The surface this nanobody covered was mostly helical: two stretches of helix on a bacterial RapZ C-terminal domain-containing protein, with a little loop and strand at the margins. Every structure and outcome here was computed rather than measured, so read each effect on binding as a prediction.

Target sequence: MDSQSAASKENVRILLFSFGFKHGVPVDANLLFDVRFLPNPYWQEDLRPKSGLQEEVSSYVVGSDQGRDFLELLEPLLLLVAAGMVRNKRDLRIGIGCTGGRHRSVAVVEALTHKLSVGSDFQVRASHRDIDKDAS

Starting nanobody: EVQLVESGGGLVQPGGSLRLSCTTSTSSFSDYAMGWYRQAPGKQRELVASIYLGHLTPYADSMKGRFTISRDNARNTVFLEMNNLTTEDTAVYYCNAFRLFGGEGGENYWGQGTQVTVSS

Numbering runs sequentially along each chain, without an antibody scheme. At the start, the binder's CDR2 supplied most of the contacts. S50 hydrogen-bonded to target H114, while Y52 hydrogen-bonded to target E110 and lay against both E110 and H114. Binder L53 rested on target E55 and S58, and binder H55 hydrogen-bonded to target S58 and leaned on V62. From CDR3, F98 met target S117 and L100 met target T113, while framework L47 sat against target V118. This design was the first baseline, meaning the best design so far, on which each new edit was made.

Round 1 was I51->H + F101->T, and following these edits the binder was predicted to bind far less tightly. I51 in CDR2 had only grazed target H114, and F101 in CDR3 had only grazed target A126. The variant could not be placed reliably on the target. Such faint contacts did not explain the loss, and neither edit could be blamed alone.

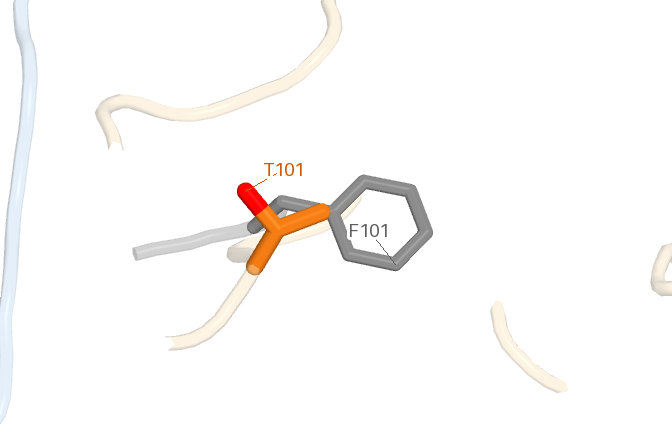
F101->T, with no target residue near enough to draw; close-ups show the old side chain in gray, the new one in orange and target residues in blue. In every panel, a dashed line is a polar contact in that particular model; only those that persist from model to model count as bonds in the text.

With Y52->T in round 2, modelled binding weakened sharply. The tyrosine had bonded to target E110 and covered H114, and without it no dependable pose emerged. Threonine keeps a hydroxyl, but probably lacked both the reach and the broad ring needed to span those two target residues.

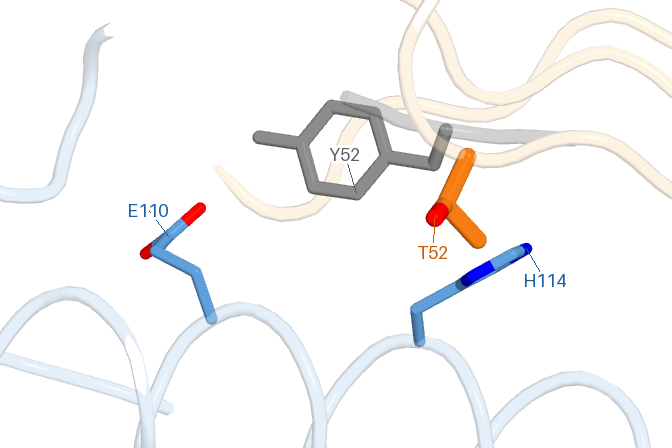
Y52->T laid onto the earlier pose, with target E110 and H114.

Round 3 tried S50->D, which the prediction placed far below the baseline. Serine had hydrogen-bonded to target H114, whereas the aspartate variant had no trustworthy placement. Aspartate can pair with histidine in principle, so its extra size or the cost of burying a charge may have been the trouble.

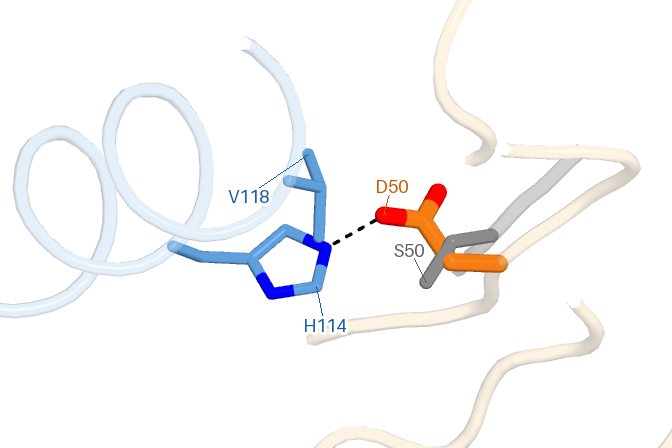
S50->D beside target H114 and V118.

In round 4, the predicted affinity of S50->G came out far behind. Glycine removed the hydroxyl that had bonded to target H114, and the pose became uncertain. Since glycine cannot crowd anything, this suggested that the serine contributed something of its own, though added backbone flexibility could also have mattered.

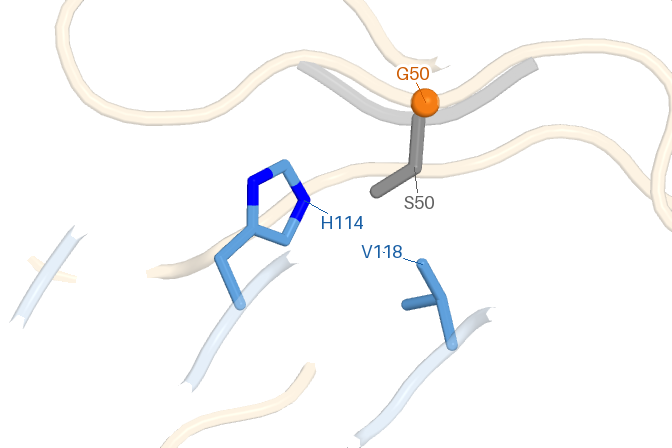
S50->G overlaid on the earlier pose, near target H114 and V118.

Following G103->P in round 5, the binder was expected to hold the target much less tightly. This CDR3 glycine had made no consistent target contact, so lost contacts could not account for the lack of a clear pose. Proline may have ruled out a backbone shape that the loop needed.

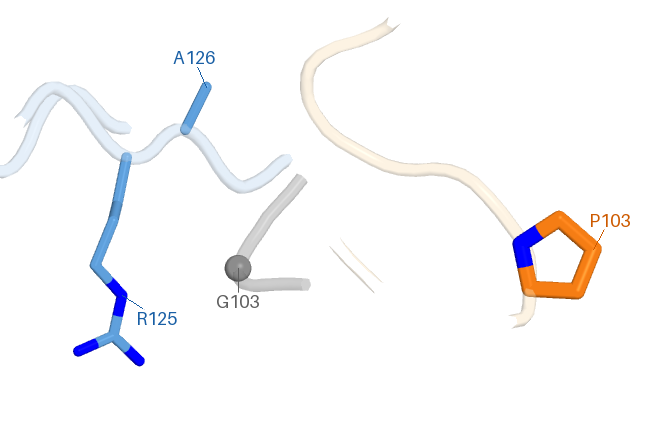
G103->P laid onto the earlier pose, with target R125 and A126.

With P58->V in round 6, predicted binding improved greatly. The CDR2 proline had had no regular partner, but valine nestled against target K115 and V118, and the pose shifted. Binder S50 gained packing against target V118, binder H55 against target E55, and binder L56 against target A111. In exchange, binder L53 came off target S58, and binder H55 came off target V62.

Valine suits a patch formed by another valine and the hydrocarbon stem of a lysine. The gain plausibly reflected both that fit and the resettling of CDR2 once the proline was gone. This variant became the baseline.

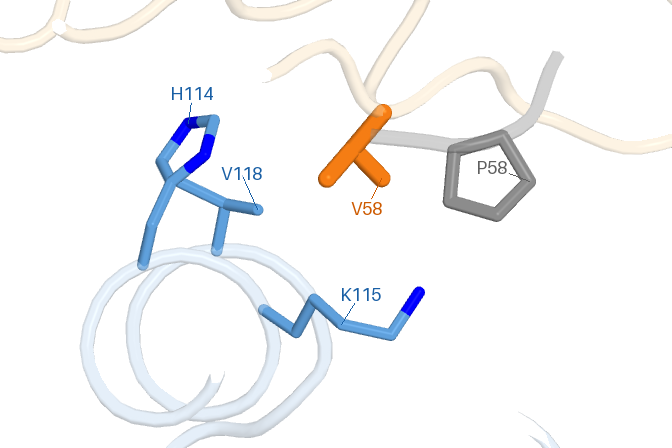
P58->V with target H114, K115 and V118, the old binder laid onto the new pose.

Round 7 combined A33->V + F98->Y, and the calculation put the pair far below the baseline. A33 in CDR1 had just brushed target H114, and F98 had rested on target S117. Afterwards there was no convincing pose. Both edits added bulk, so crowding was possible, but this round could not separate their effects.

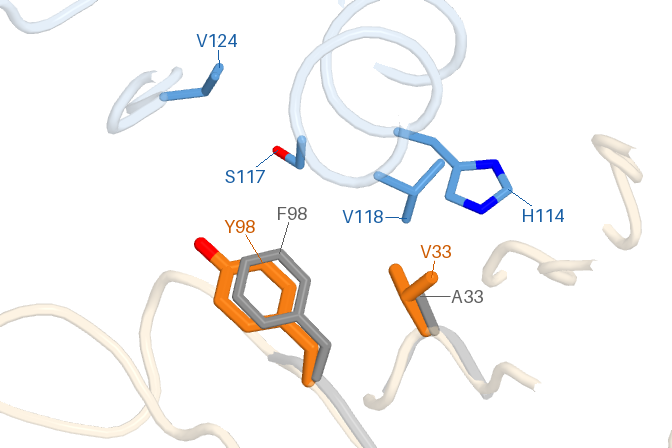
A33->V + F98->Y overlaid on the earlier pose, with target H114, S117, V118 and V124.

The computed affinity of Y52->L, in round 8, fell far behind. Tyrosine had still been bonding to target E110 and lying against H114, and the leucine variant found no reliable position. Neither a small polar residue nor a larger greasy one had replaced it, which suggested that the ring and the hydroxyl at its tip worked together.

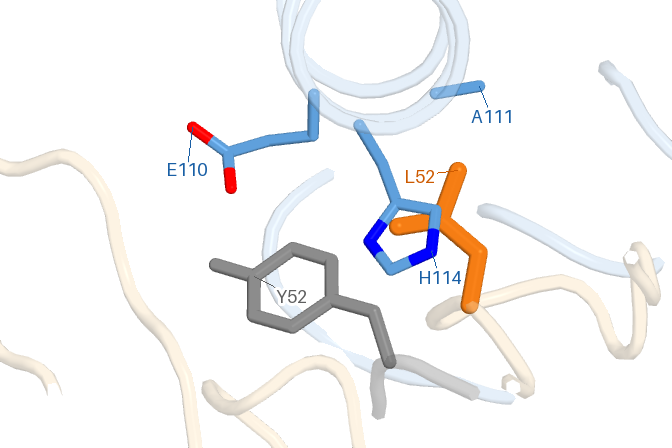
Y52->L beside target E110, A111 and H114.

Following S50->H in round 9, the binder was predicted to bind much more weakly. By then the serine both hydrogen-bonded to target H114 and touched V118. No credible pose remained with histidine, whose ring was probably too large for that spot despite its own ability to form hydrogen bonds.

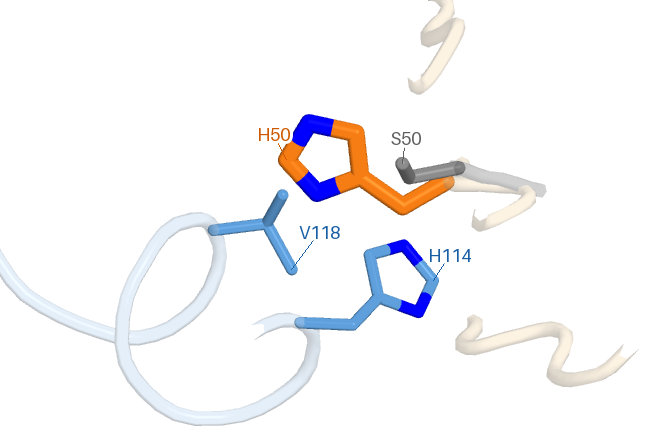
S50->H laid onto the earlier pose, with target H114 and V118.

With S50->T in round 10, modelled binding dropped steeply. Threonine retained a hydroxyl that might have served target H114, yet the complex could not be modelled with any certainty. Apparently even one added methyl group was unwelcome beside target V118, or the branching turned the hydroxyl away from its partner.

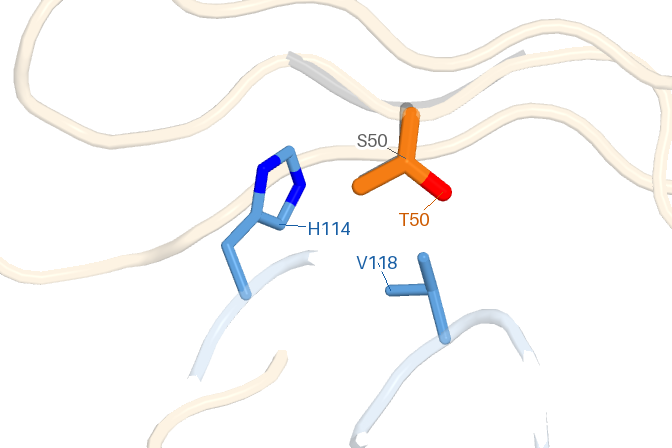
S50->T overlaid on the earlier pose, near target H114 and V118.

Round 11 made A33->I, which ranked far below the baseline in the prediction. Alanine's light touch on target H114 gave way to an undefined pose. The likeliest reading was that a larger, branched side chain had no room there, which would also fit round 7. A residue can make little contact and still need to stay small.

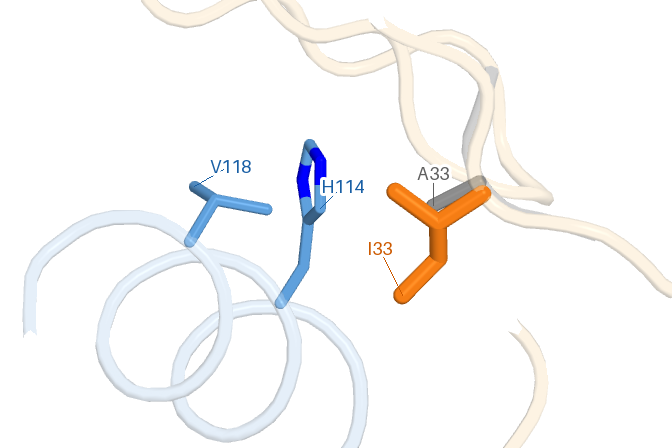
A33->I laid onto the earlier pose, with target H114 and V118.

In round 12, the predicted affinity of G54->S + G105->S came out ahead. G54 in CDR2 had had no lasting contact, whereas S54 hydrogen-bonded to target E55 through both backbone and side chain. In CDR3, position 105 traded a faint contact with target Q123 for one with R125. Binder L53 also picked up packing against target E55 as binder H55 lost it.

A carboxylate is a good acceptor for a backbone amide and a hydroxyl, which offered a plausible explanation, but neither edit was tested alone. Both were carried into the new baseline.

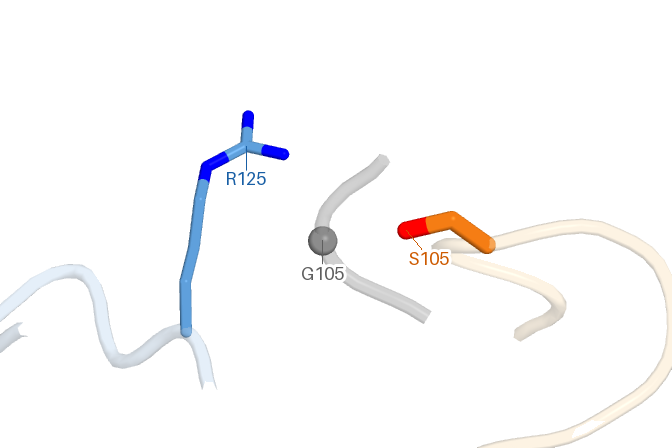
G105->S with target R125, the old binder laid onto the new pose.

Following F101->R in round 13, the binder was expected to bind more tightly. Phenylalanine had only skimmed target E110 and H128. Arginine formed a salt bridge with target E110, hydrogen-bonded to the backbone of target L53 and lay against that same residue. Its long, positively charged side chain seemed to reach polar partners that a phenyl ring could not use. The edit joined the baseline.

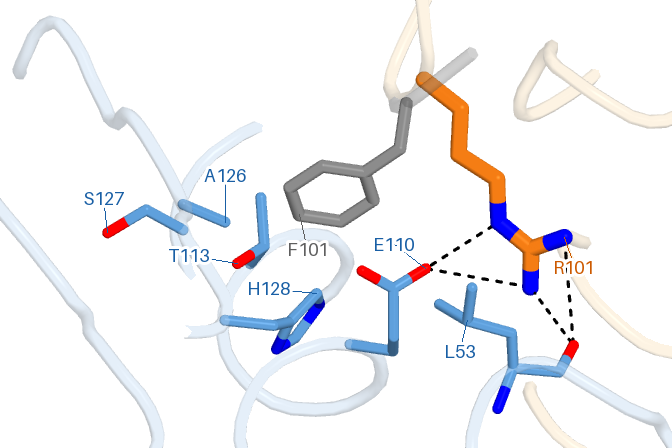
F101->R among target L53, E110, T113, A126, S127 and H128.

With S50->R in round 14, computed binding weakened drastically. The serine's contacts with target H114 and V118 were replaced by no dependable pose at all. Arginine had suited the acidic neighbourhood of binder position 101, but here it presumably overfilled a tight space. Aspartate, glycine, histidine, threonine and arginine together pointed to a need for serine's particular size and hydroxyl.

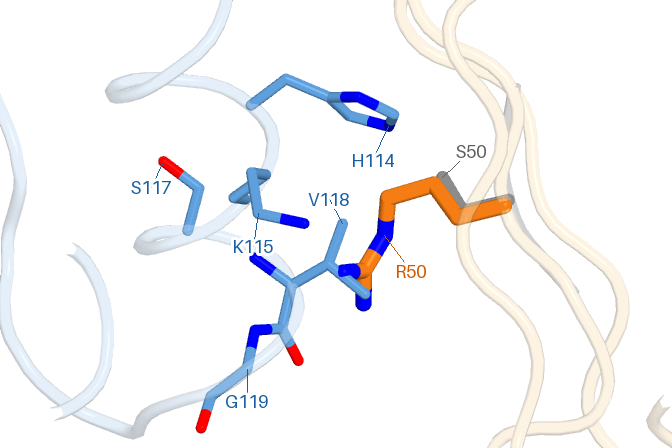
S50->R overlaid on the earlier pose, with target H114, K115, S117, V118 and G119.

Round 15 tested F98->Y alone, and the prediction placed it about level with the baseline. Tyrosine rested on target S117 as phenylalanine had, although binder L47 lost its contact with target V118. The added hydroxyl brought no evident benefit, so F98 stayed. This made A33->V the likelier culprit in round 7, with the caveat that the baseline had changed since then.

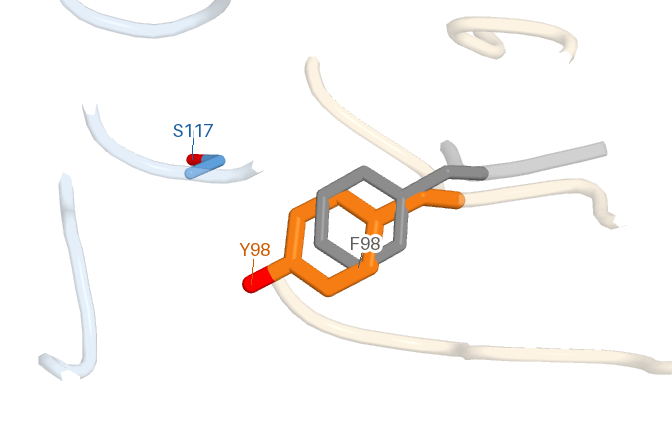
F98->Y beside target S117.

The modelled affinity of H55->R + F98->V, in round 16, came out behind. Binder H55 had hydrogen-bonded to target S58 and the backbone of S59, fitting against both. Arginine instead lay along target E55 and formed a salt bridge with it, while the smaller V98 scarcely reached target S117. The pose shifted, and binder L100 gained a backbone-to-backbone hydrogen bond with target A126. However, binder S50 lost its packing against target V118, and binder S54 lost its backbone bond to target E55.

The new bonds apparently did not repay what was given up, though the cost could not be assigned to either edit.

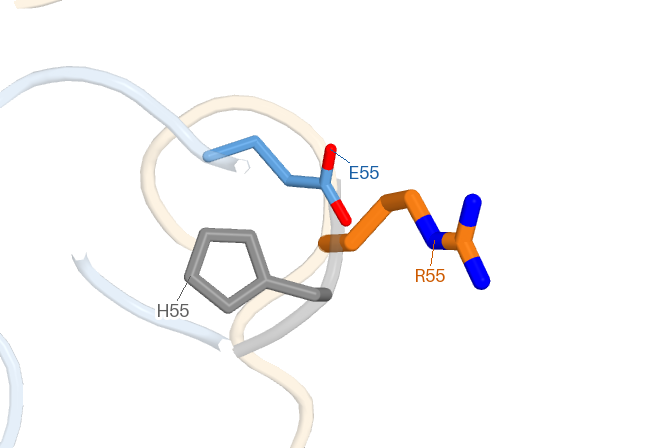
H55->R with target E55, the old binder laid onto the new pose.

Following S54->H in round 17, the binder was predicted to bind about as tightly as the baseline. Histidine kept the backbone and side-chain hydrogen bonds to target E55 and added some packing there, while binder L47 slipped off target V118. Hydrogen bonding seemed to matter more than size at this position, and S54 was retained.

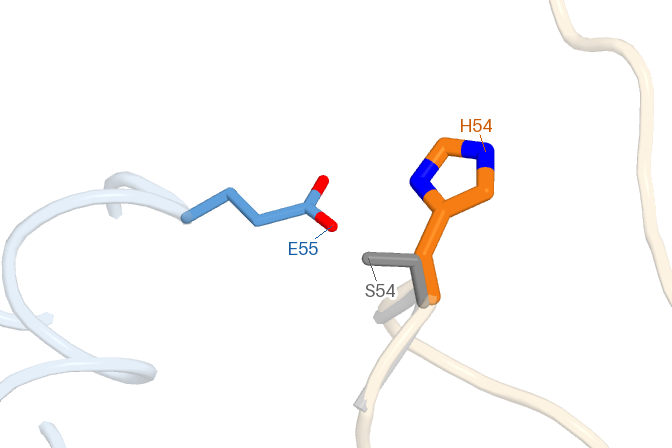
S54->H beside target E55.

With L100->Q in round 18, predicted binding weakened severely. In the baseline this CDR3 leucine lay against target H114, and the glutamine variant had no well-defined pose. Swapping a hydrocarbon surface for an amide that prefers water probably spoiled the packing around the histidine ring.

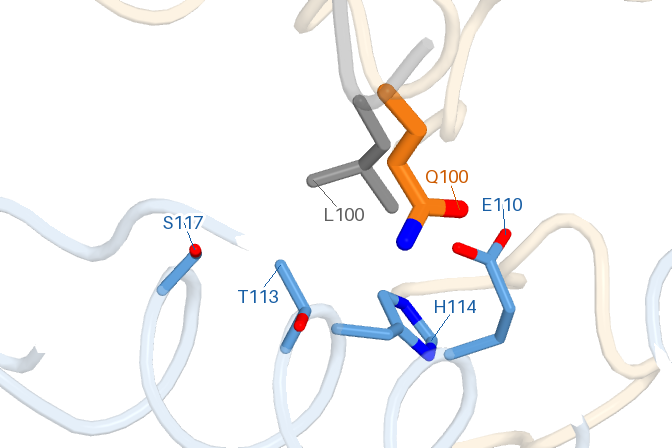
L100->Q laid onto the earlier pose, with target E110, T113, H114 and S117.

The best design overall was therefore the one from round 13, carrying P58->V + G54->S + G105->S + F101->R. It was predicted to bind far better than the starting nanobody, and its interface was modelled with confidence.

Final sequence: EVQLVESGGGLVQPGGSLRLSCTTSTSSFSDYAMGWYRQAPGKQRELVASIYLSHLTVYADSMKGRFTISRDNARNTVFLEMNNLTTEDTAVYYCNAFRLRGGESGENYWGQGTQVTVSS

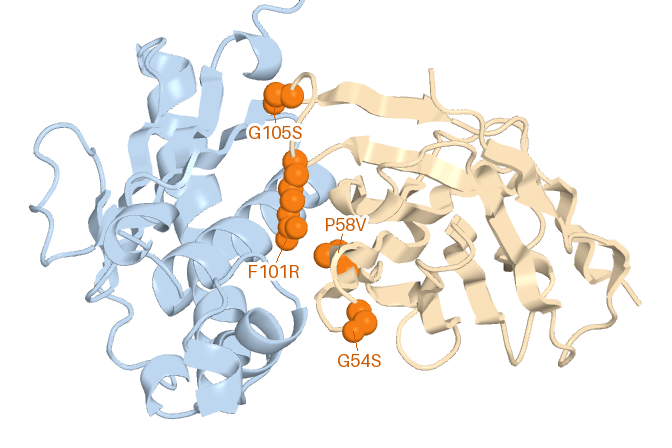
The whole final complex, with the target in pale blue, the binder in pale orange and the side chains that differ from the start as orange spheres.

Taken together, the predictions favored a binder that fitted closely around target H114, with serine at binder position 50 to hydrogen-bond to it, leucine at 100 to pack against it, and tyrosine at 52 to cover it while reaching target E110. Along the same helix they favored nonpolar contacts: V58 on target K115 and V118, supported by L47 on target V118 and L56 on target A111. Either phenylalanine or tyrosine served at binder position 98, against target S117.

Around that core, the preferred side chains were polar: arginine at 101 for target E110, a hydrogen-bond donor at 54 for target E55, and histidine at 55 for target S58 and S59. Binder S105 lay against target R125 in the final model, though its separate value was untested. The changes to avoid, on these predictions, were replacing binder S50 or Y52, adding bulk at 33, putting a polar residue such as glutamine at 100, and having proline at 58 or 103.